Side-chain changes in a minibinder against a YbjN domain-containing protein

The binder covered one face of a β-sheet and its flanking loops on a YbjN domain-containing protein from Actinomycetaceae. This surface combined exposed aromatic and aliphatic side chains with acidic clusters and several arginines. All structures and outcomes were computed from models of the interface, and none was measured.

Target sequence: MGWFTRRPRTRTAPAEDTVRPLSQERLTGILDAQGWHWVIDEDGDLGGNWEGNTFWFFLTGSDREVLQVQGALRDRLSLSELDALRLFIEDWHRDHYWPKCSYRVEEEDATVQLLASHTIDHEAGATDAQLLQQIRCALGTANQVFEAARETFALGGRTAD

Starting binder sequence: GESDAERRAAAKRRLLRAAEEAADYLNIDGDDIDDDDDVEDLLKYMKDLRKRLRKRNNGKDPEGERLLRKLKFARKEIFMEFLIR

A model of the two together, with the target as the first chain:
């Protein structure tokens, strides 16, 4: 008798975490299971904030099989810091596999924004456990580089302010 | 450190500049809208500008595509700063 030693989920057969195609509904379900707050904007894009930084989850590719997790550091740098930021990014890529860093210049404000991207091709689909692992990696490595940048450029959020 | 109020004001300024560029591209006069308007009115105005840009641009003019992305990103910033935080 295995029912006393197992934990069935319902009166029906237990749901299995199988390989399935990606979808936004699957992504929101995974985030809900973690207790993580998310939003859908008017474009239908899934996003949220983790450690104060904004992330967007894009499904791309012809069959929406590619997950791109794109983060933006909430603090902006001065455009005068662009050369230093480029060196920071180069040093990061030299020593780390993830994330892929880039930047966006806003010339009219004389600011620059640090961006982090993690892109995974799931042509064959993925299990919920696999997707969660990839999301954790994307969020974790992005926030790791964002914290390193906050220290390197002495950005806000310090008690001395 | 930059306060939430300062971030919100900067996000509005970036959005309004993007709207001004889009209006110039569309050859229309700017609406009477500024950083004193509430965020919901700003978002409605930006949605209308994006619709006009899509109809005019038909995906063929790189400048129009740049402006569409600029409006999209500026609106996402407003959404996060005002509606989430």
């Amino acid at each position: 008798m295995g029912w006393f030693t197992r934990r069935p989920r319902t009166r029906t057969a237990p749901a299995e975490d199988t390989v399935r195609p990606l979808s936004q509904e699957r992504l929101t379900g995974i985030l809900d299971a973690q207790g993580w707050h998310w939003v859908i904007d008017e474009d239908g894009d899934l996003g949220g904030n983790w450690e104060g930084n904004t992330f967007w989850f894009f499904l791309t590719g012809s069959d929406r099989e590619v997950l791109q997790v794109q983060g933006a550091l909430r603090d902006r740098l001065s455009l005068s810091e662009l050369d230093a930021l480029r060196l920071f990014i180069e040093d990061w890529h030299r020593d780390h596999y993830w994330p892929k860093c880039s930047y966006r210049v806003e010339e009219e404000d004389a600011t620059v924004q640090l961006l982090a991207s993690h892109t995974i091709d799931h042509e064959a689909g993925a299990t919920d456990a696999q997707l969660l692992q990839q999301i954790r990696c994307a969020l974790g490595t992005a926030n790791q580089v964002f914290e390193a940048a906050r220290e390197t450029f002495a950005l806000g959020g310090r008690t001395a302010d | 450190g930059e306060s939430d109020a300062e971030r919100r004001a900067a996000a509005k300024r970036r959005l309004l500049r993007a709207a001004e560029e889009a209006a110039d591209y569309l050859n229309i006069d700017g609406d009477d809208i500024d950083d004193d308007d509430d965020v919901e009115d700003l978002l409605k105005y930006m949605k209308d500008l994006r619709k006009r840009l899509r109809k005019r641009n038909n995906g063929k003019d790189p400048e129009g595509e740049r402006l569409l992305r600029k409006l999209k990103f500026a609106r996402k910033e407003i959404f996060m700063e005002f509606l989430i935080r």

The 85-residue binder laid its third helix across the sheet, with its first helix alongside the loops. Each variant was built on, and compared with, the working design, meaning the best so far. Mutated residues belong to the binder, and the partners they contact belong to the target.

Variant 1 combined Arg7→Tyr and Phe73→Trp. Arg7 had paired with target Asp75 while lying against the like-charged Arg74, and Phe73 had touched Arg104. The mutations improved predicted binding and were carried forward. Tyr7 packed on Arg74 and hydrogen-bonded to its backbone, while Trp73 reached Trp56, Phe58 and Gln70 as well as Arg104. Relief of charge repulsion and the indole's broader coverage could both have contributed.

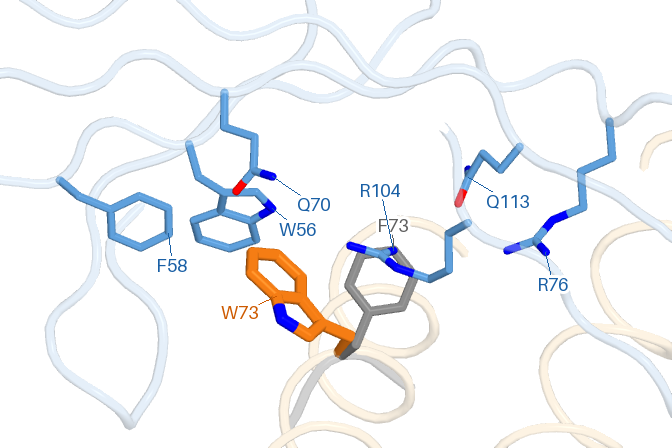
Phe73→Trp near target Trp56, Phe58, Gln70 and Arg104, with the old side chain gray, the new one orange and target residues blue. Throughout, dashed lines are the polar contacts of just the one model drawn; the discussion ignores those that don't recur across predictions.

Variant 2 introduced Glu81→Lys and Ile84→Ser, where the glutamate had formed a salt bridge with target Arg74 and the isoleucine had rested on Val39. Predicted engagement was severely impaired. Ser84 still touched Val39, but Lys81 only grazed Gly52, and binder Tyr7 lost its hydrogen bond to Arg74. Reversing the charge beside that arginine was a plausible cause.

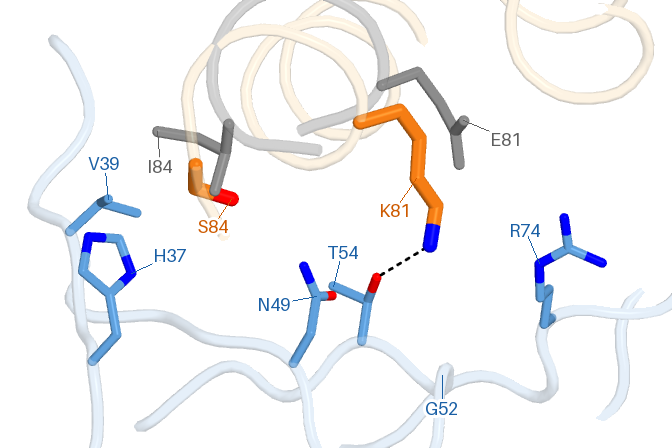
Ile84→Ser and Glu81→Lys near target Val39, Gly52 and Arg74.

Variant 3 made Glu2→Leu, Lys72→Phe and Ala74→Leu. Only the lysine had reached the target, brushing Asp43 and Asp45. In predicted binding this was an improvement, and it became the working design. Leu2 packed on target Thr159 and Ala160, Phe72 met Phe58, and Leu74 made no lasting contact. Binder Gly1 gained a backbone hydrogen bond with Gly156, and Tyr7 now bonded to Asp75. Added nonpolar packing and an anchored N-terminus may have helped.

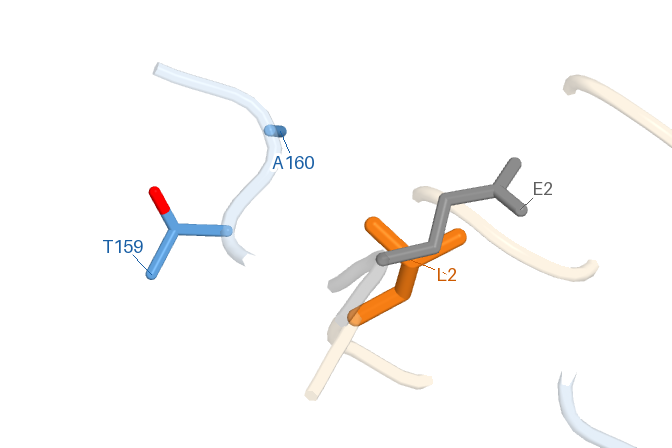
Glu2→Leu beside target Thr159 and Ala160.

Variant 4 carried Arg75→Glu, Phe79→Val and Met80→Glu. Arg75 had bridged to target Asp41, Glu42 and Asp43, while Phe79 and Met80 had covered the sheet around Val39 and Trp56. The binder was expected to grip far more loosely. No reliable bound arrangement emerged, so new contacts could not be read. Placing one carboxylate against an acidic loop and another on a largely nonpolar patch was probably costly.

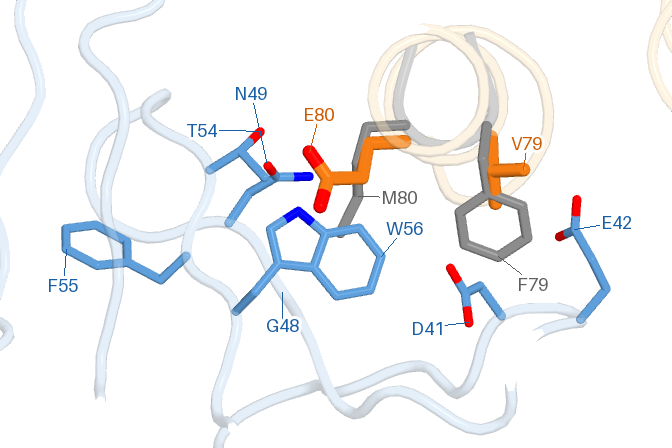
Met80→Glu and Phe79→Val, laid onto the earlier design's pose, near target Asp41, Gly48, Thr54 and Trp56.

Variant 5 comprised Gly1→Ala, Lys76→Gly and Phe79→Tyr. Gly1 had bonded to the backbone of target Gly156 and Arg158. Lys76 had paired with Asp41, Asp43 and Asp45 while lying on Trp56 and Phe58, and Phe79 had touched Val39, Asp41 and Trp56. The models indicated a regression. Ala1 kept the Arg158 bond, Tyr79 lost Trp56, and Gly76 scarcely reached it. Removing the lysine, which supplied both charge and packing, seemed the likeliest reason.

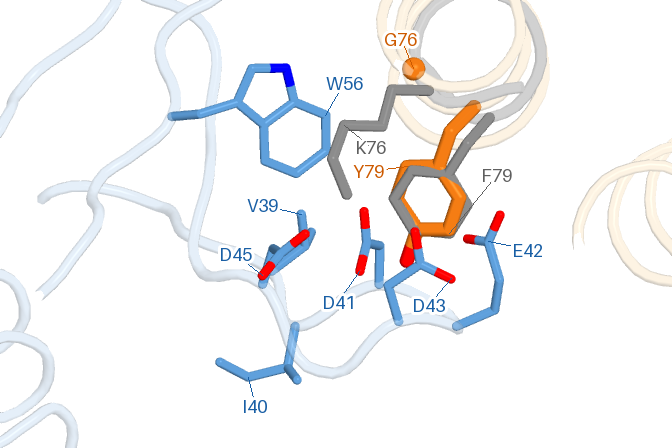
Phe79→Tyr and Lys76→Gly near target Val39, Asp41, Asp43, Asp45 and Trp56.

Variant 6 paired Leu2→Met with Glu6→Lys. Both original residues had rested on target Ala160, with Leu2 also touching Thr159 and Glu6 lying near the like-charged Asp161. Predicted binding hardly moved, and the working design stood. Met2 retained Ala160, whereas Lys6 only skimmed Thr159, suggesting a tolerant edge of the interface.

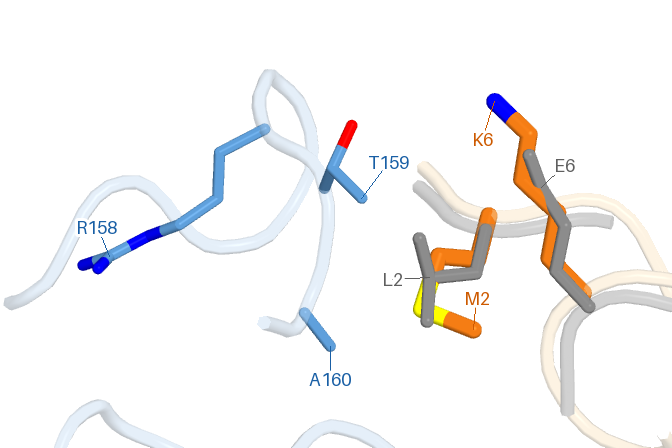
Leu2→Met and Glu6→Lys beside target Arg158, Thr159 and Ala160.

Variant 7 introduced Leu2→Glu, Tyr7→Ile and Phe72→Lys, replacing residues that had engaged target Thr159 and Ala160, Arg74 and Asp75, and Phe58, respectively. Engagement was predicted to be greatly impaired. Glu2 and Lys72, both returns to the starting sequence, held no stable contacts, and Ile7 lacked the reach and hydroxyl of tyrosine. The simultaneous loss of several contacts probably explained the drop.

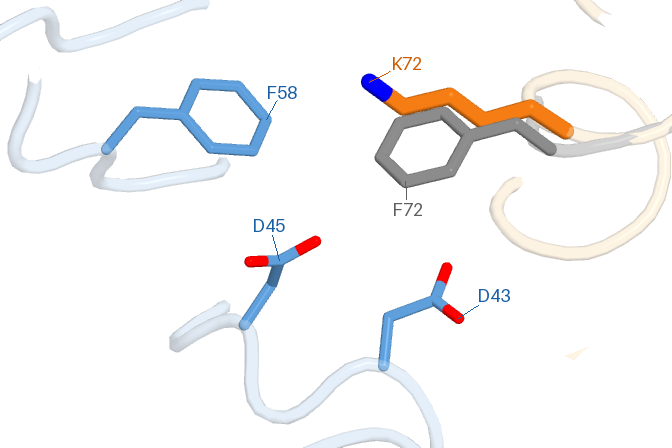
Phe72→Lys near target Asp43, Asp45 and Phe58.

Variant 8 made Leu2→Phe, Arg50→Glu and Phe72→Pro. Besides the packing of Leu2 on the target's tail and Phe72 on Phe58, this involved the salt bridge from Arg50, in the second helix, to Asp43. In predicted binding it was neither a gain nor a loss, and it was not retained. Phe2 covered Thr159 and Ala160, while Glu50 and Pro72 had no consistent partners. Neither lost contact appeared essential, although tolerance of a helix-disrupting proline was unexplained.

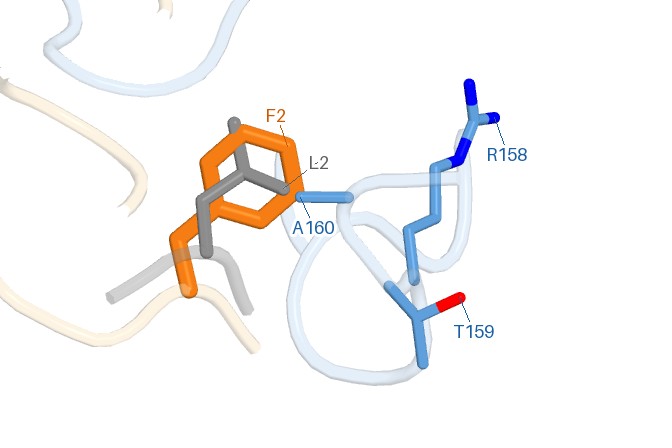
Leu2→Phe beside target Arg158, Thr159 and Ala160.

Variant 9 combined Gly1→Ala, Lys70→Leu and Arg75→Lys. Gly1 had bonded to the target's backbone, Lys70 had paired with Glu106 and Glu108, and Arg75 with Asp41, Glu42 and Asp43. The modelled grip was about as tight as before, so the working design remained. Ala1 kept both backbone bonds, Leu70 packed on Glu106, and Lys75 still bridged to Glu42 and Asp43. Either basic residue evidently suited this acidic loop.

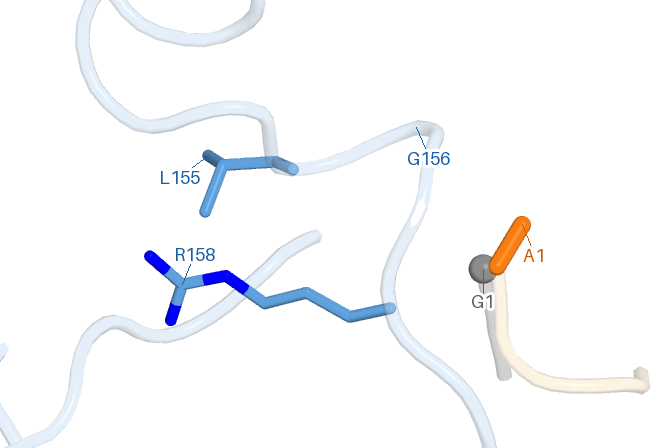
Gly1→Ala near target Leu155, Gly156 and Arg158.

Variant 10 carried Arg50→Met, Phe72→Met and Met80→Thr. The first two positions had contacted target Asp43 and Phe58, and Met80 had spanned Val39, Gly47, Gly48, Thr54 and Trp56. The prediction was a large regression. Met50 and Met72 made little or no contact, and Thr80 reached only Thr54. Since variant 8 had tolerated losses at positions 50 and 72, the short threonine was the main suspect: a long side chain can fill the space above sheet glycines.

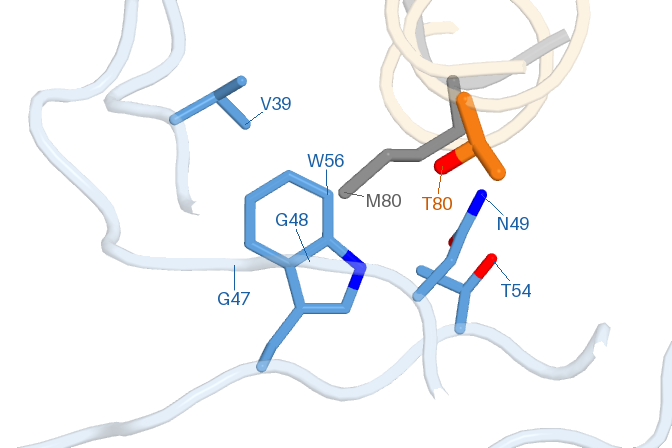
Met80→Thr over target Val39, Gly47, Gly48, Thr54 and Trp56.

Variant 11 paired Glu81→Tyr with Arg85→Phe. Glu81 had bridged to target Arg74, and the terminal Arg85 had hydrogen-bonded to Asn49, Thr54 and the Gly52 backbone. The pair impaired predicted binding. Tyr81 lay only lightly against Thr54 and Arg74, and Phe85 packed on Asn49. Aromatic packing apparently could not replace the polar network.

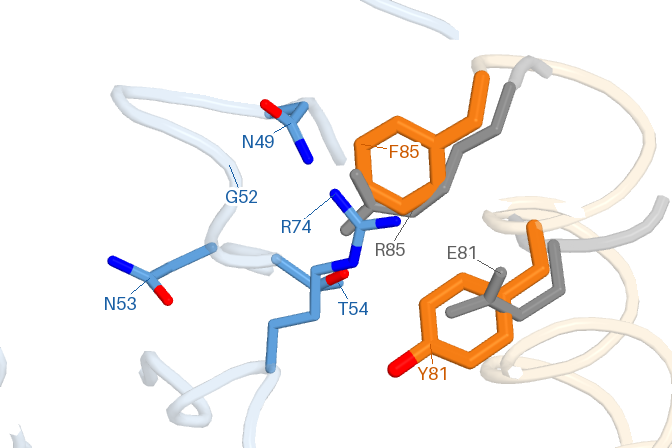
Arg85→Phe and Glu81→Tyr near target Asn49, Gly52, Thr54 and Arg74.

Variant 12 introduced Asp4→Ser, Tyr7→Asn and Arg85→Glu. All three had adjoined target Arg74, Asp4 through a salt bridge and the others through packing. Predicted engagement was impaired. Each replacement made only marginal contact with the arginine, and the hydrogen bonds of Tyr7 and Arg85 disappeared. Although Glu85 offered a complementary charge, the shorter side chains probably left too much unsatisfied.

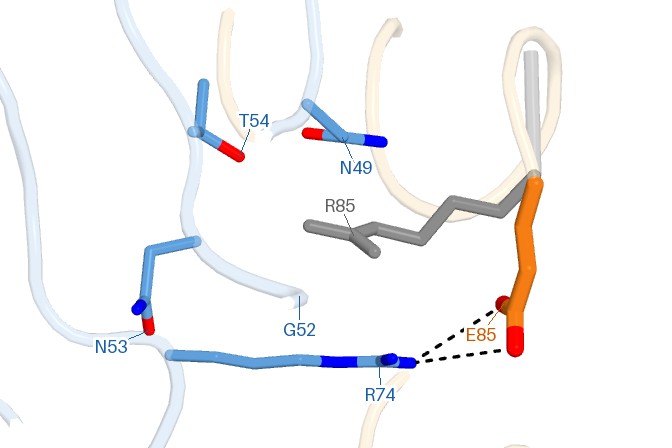
Arg85→Glu near target Asn49, Gly52, Thr54 and Arg74.

Variant 13 made Arg17→Phe, Arg75→Lys and Ile84→Gly. Arg17 had packed on target Glu108 and bonded to its backbone, Arg75 had faced the acidic loop, and Ile84 had touched Val39. Predicted binding improved, and all three mutations were adopted. Phe17 lay on Glu108, Lys75 preserved the salt bridges, and the Gly84 backbone hydrogen-bonded to Asn49, which binder Met80 and Arg85 now also touched. Glycine may have let the helix end settle closer, though its effect was not isolated.

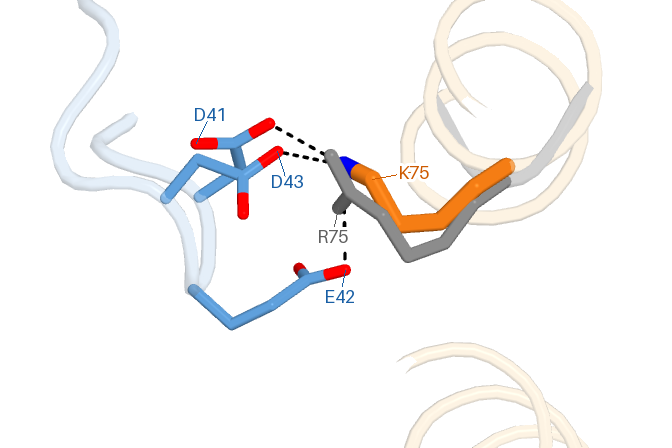
Arg75→Lys beside target Asp41, Glu42 and Asp43.

Variant 14 comprised Gly1→Ser, Leu43→Ile and Lys55→Glu. Gly1 had bonded to target Gly156 and Arg158, while in the second helix Leu43 had grazed Glu42 and Lys55 had lacked a partner. The expected grip was essentially unchanged, and the variant was set aside. Ser1 kept the Arg158 bond, Ile43 packed on Glu42, and Glu55 stayed uninvolved. The added packing may have offset a few lost polar contacts.

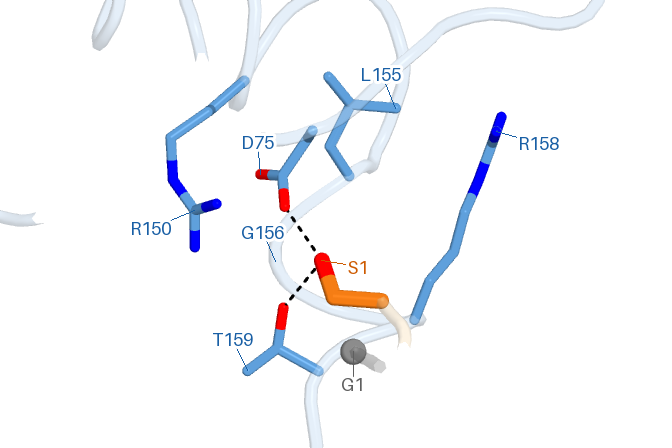
Gly1→Ser near target Leu155, Gly156 and Arg158.

Variant 15 combined Lys70→Glu, Phe72→Leu and Lys75→Arg, at positions that had contacted target Glu106, Phe58 and the acidic loop, respectively. The models showed a steep regression and could not place the binder with any certainty. Arginine at 75 and loss of the ring at 72 had both been tolerated earlier, so repulsion between binder Glu70 and target Glu106 was a tentative explanation.

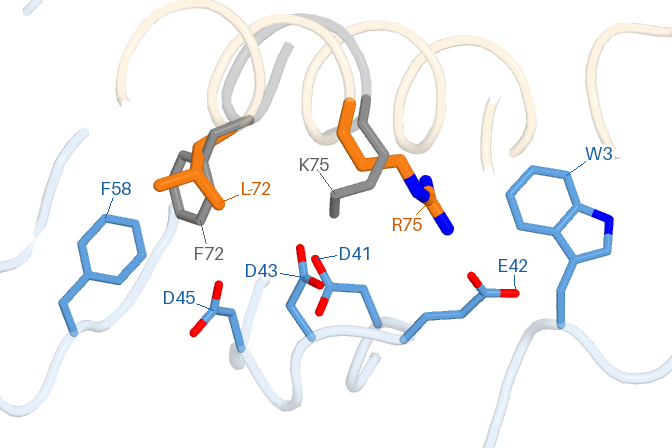
Lys75→Arg and Phe72→Leu near target Asp41, Glu42, Asp43 and Phe58.

Variant 16 paired Gly1→Ser, at the N-terminal backbone contact, with Lys44→Glu, at a second-helix position that had no regular partner. Predicted binding did not shift appreciably, and neither mutation was kept. Ser1 bonded to both target Gly156 and Arg158, and Glu44 remained unengaged, consistent with an N-terminal anchor that relied on main-chain atoms.

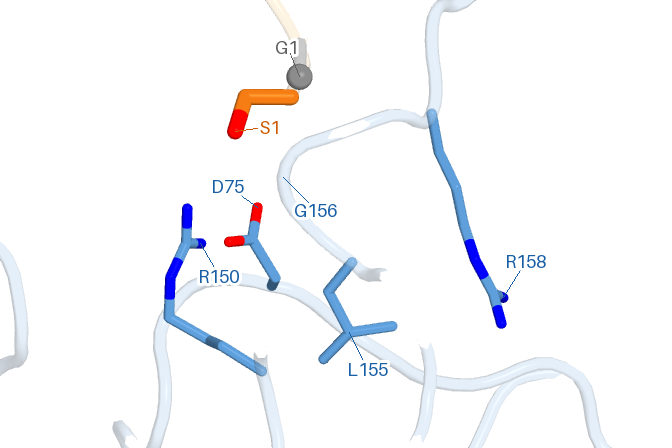
Gly1→Ser with target Arg150, Leu155, Gly156 and Arg158.

Variant 17 introduced Gly1→Pro, Arg14→Gln and Glu81→Arg. Gly1 had held the target's backbone, Arg14 had paired with Asp109 beside Arg76 and Glu106, and Glu81 had bridged to Arg74. Engagement was predicted to suffer greatly. Pro1 lost the anchor, Gln14 hydrogen-bonded to Arg76 and Asp109, and Arg81 bonded to the Arg74 backbone but brought positive charge near both target arginines. That repulsion and the detached N-terminus were plausible causes.

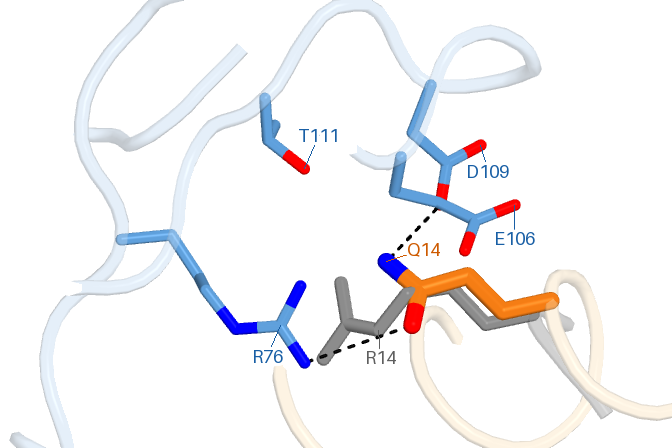
Arg14→Gln near target Arg76, Glu106 and Asp109.

Variant 18 made Asp4→Ser, Arg50→Met and Arg85→Tyr. Asp4 and Arg50 had paired with target Arg74 and Asp43, and Arg85 had bonded to Asn49, Gly52 and Thr54. In predicted binding this was a step backward. Ser4 and Met50 had no lasting partners, and Tyr85 merely packed on Asn49. Given the earlier tolerance at position 50, the losses at 4 and 85 probably mattered more.

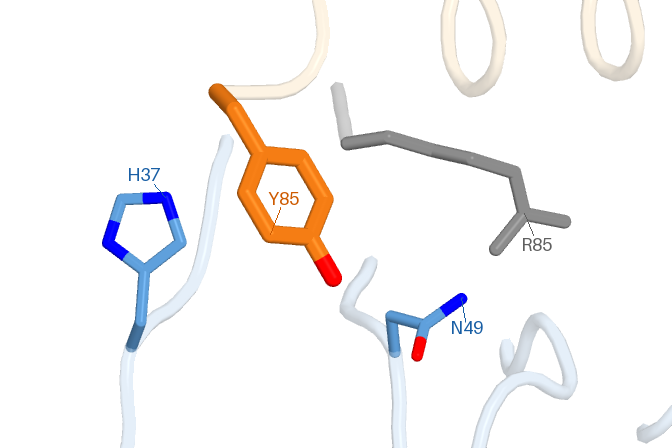
Arg85→Tyr near target His37 and Asn49, with the old binder laid onto the new pose.

The best design overall was variant 13, which carried the mutations of variants 1, 3 and 13. Its interface was modelled with confidence, and its predicted binding was far better than that of the starting binder.

Final binder sequence: GLSDAEYRAAAKRRLLFAAEEAADYLNIDGDDIDDDDDVEDLLKYMKDLRKRLRKRNNGKDPEGERLLRKLFWLKKEIFMEFLGR

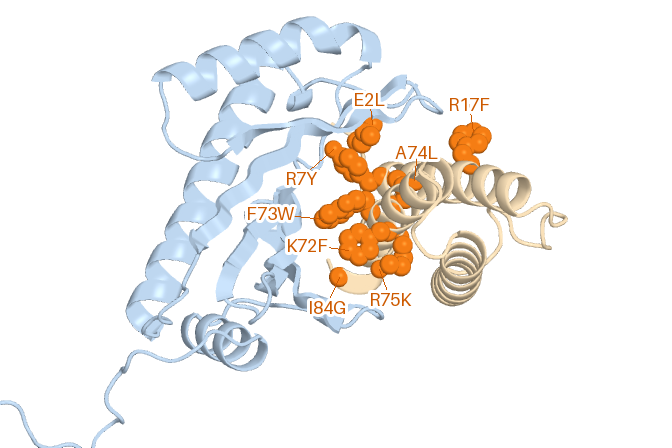
The whole final complex, with the target pale blue, the binder pale orange and side chains that differ from the start as orange spheres.

Although mutations were always made in groups, the predictions favored a consistent pattern. On the target's sheet, they favored large nonpolar side chains: binder Trp73 over Phe58 and Arg104, Phe79 over Val39 and Trp56, and Met80 above Gly47 and Gly48. The acidic patch from target Asp41 to Asp45 was best met by binder Lys76 and lysine or arginine at 75. Around target Arg74, the models preferred binder Asp4, Glu81 and Tyr7, and near Asn49 they preferred the hydrogen bonding of Arg85, with Gly84 beside it. The target's tail suited a small first residue and a hydrophobic second one, while binder positions 50 and 72 appeared more forgiving. The predictions argued against acidic residues at binder positions 70, 75 and 80, basic residues at 81, proline at 1, replacing Arg85, and shortening the side chains at 7, 76 and 80.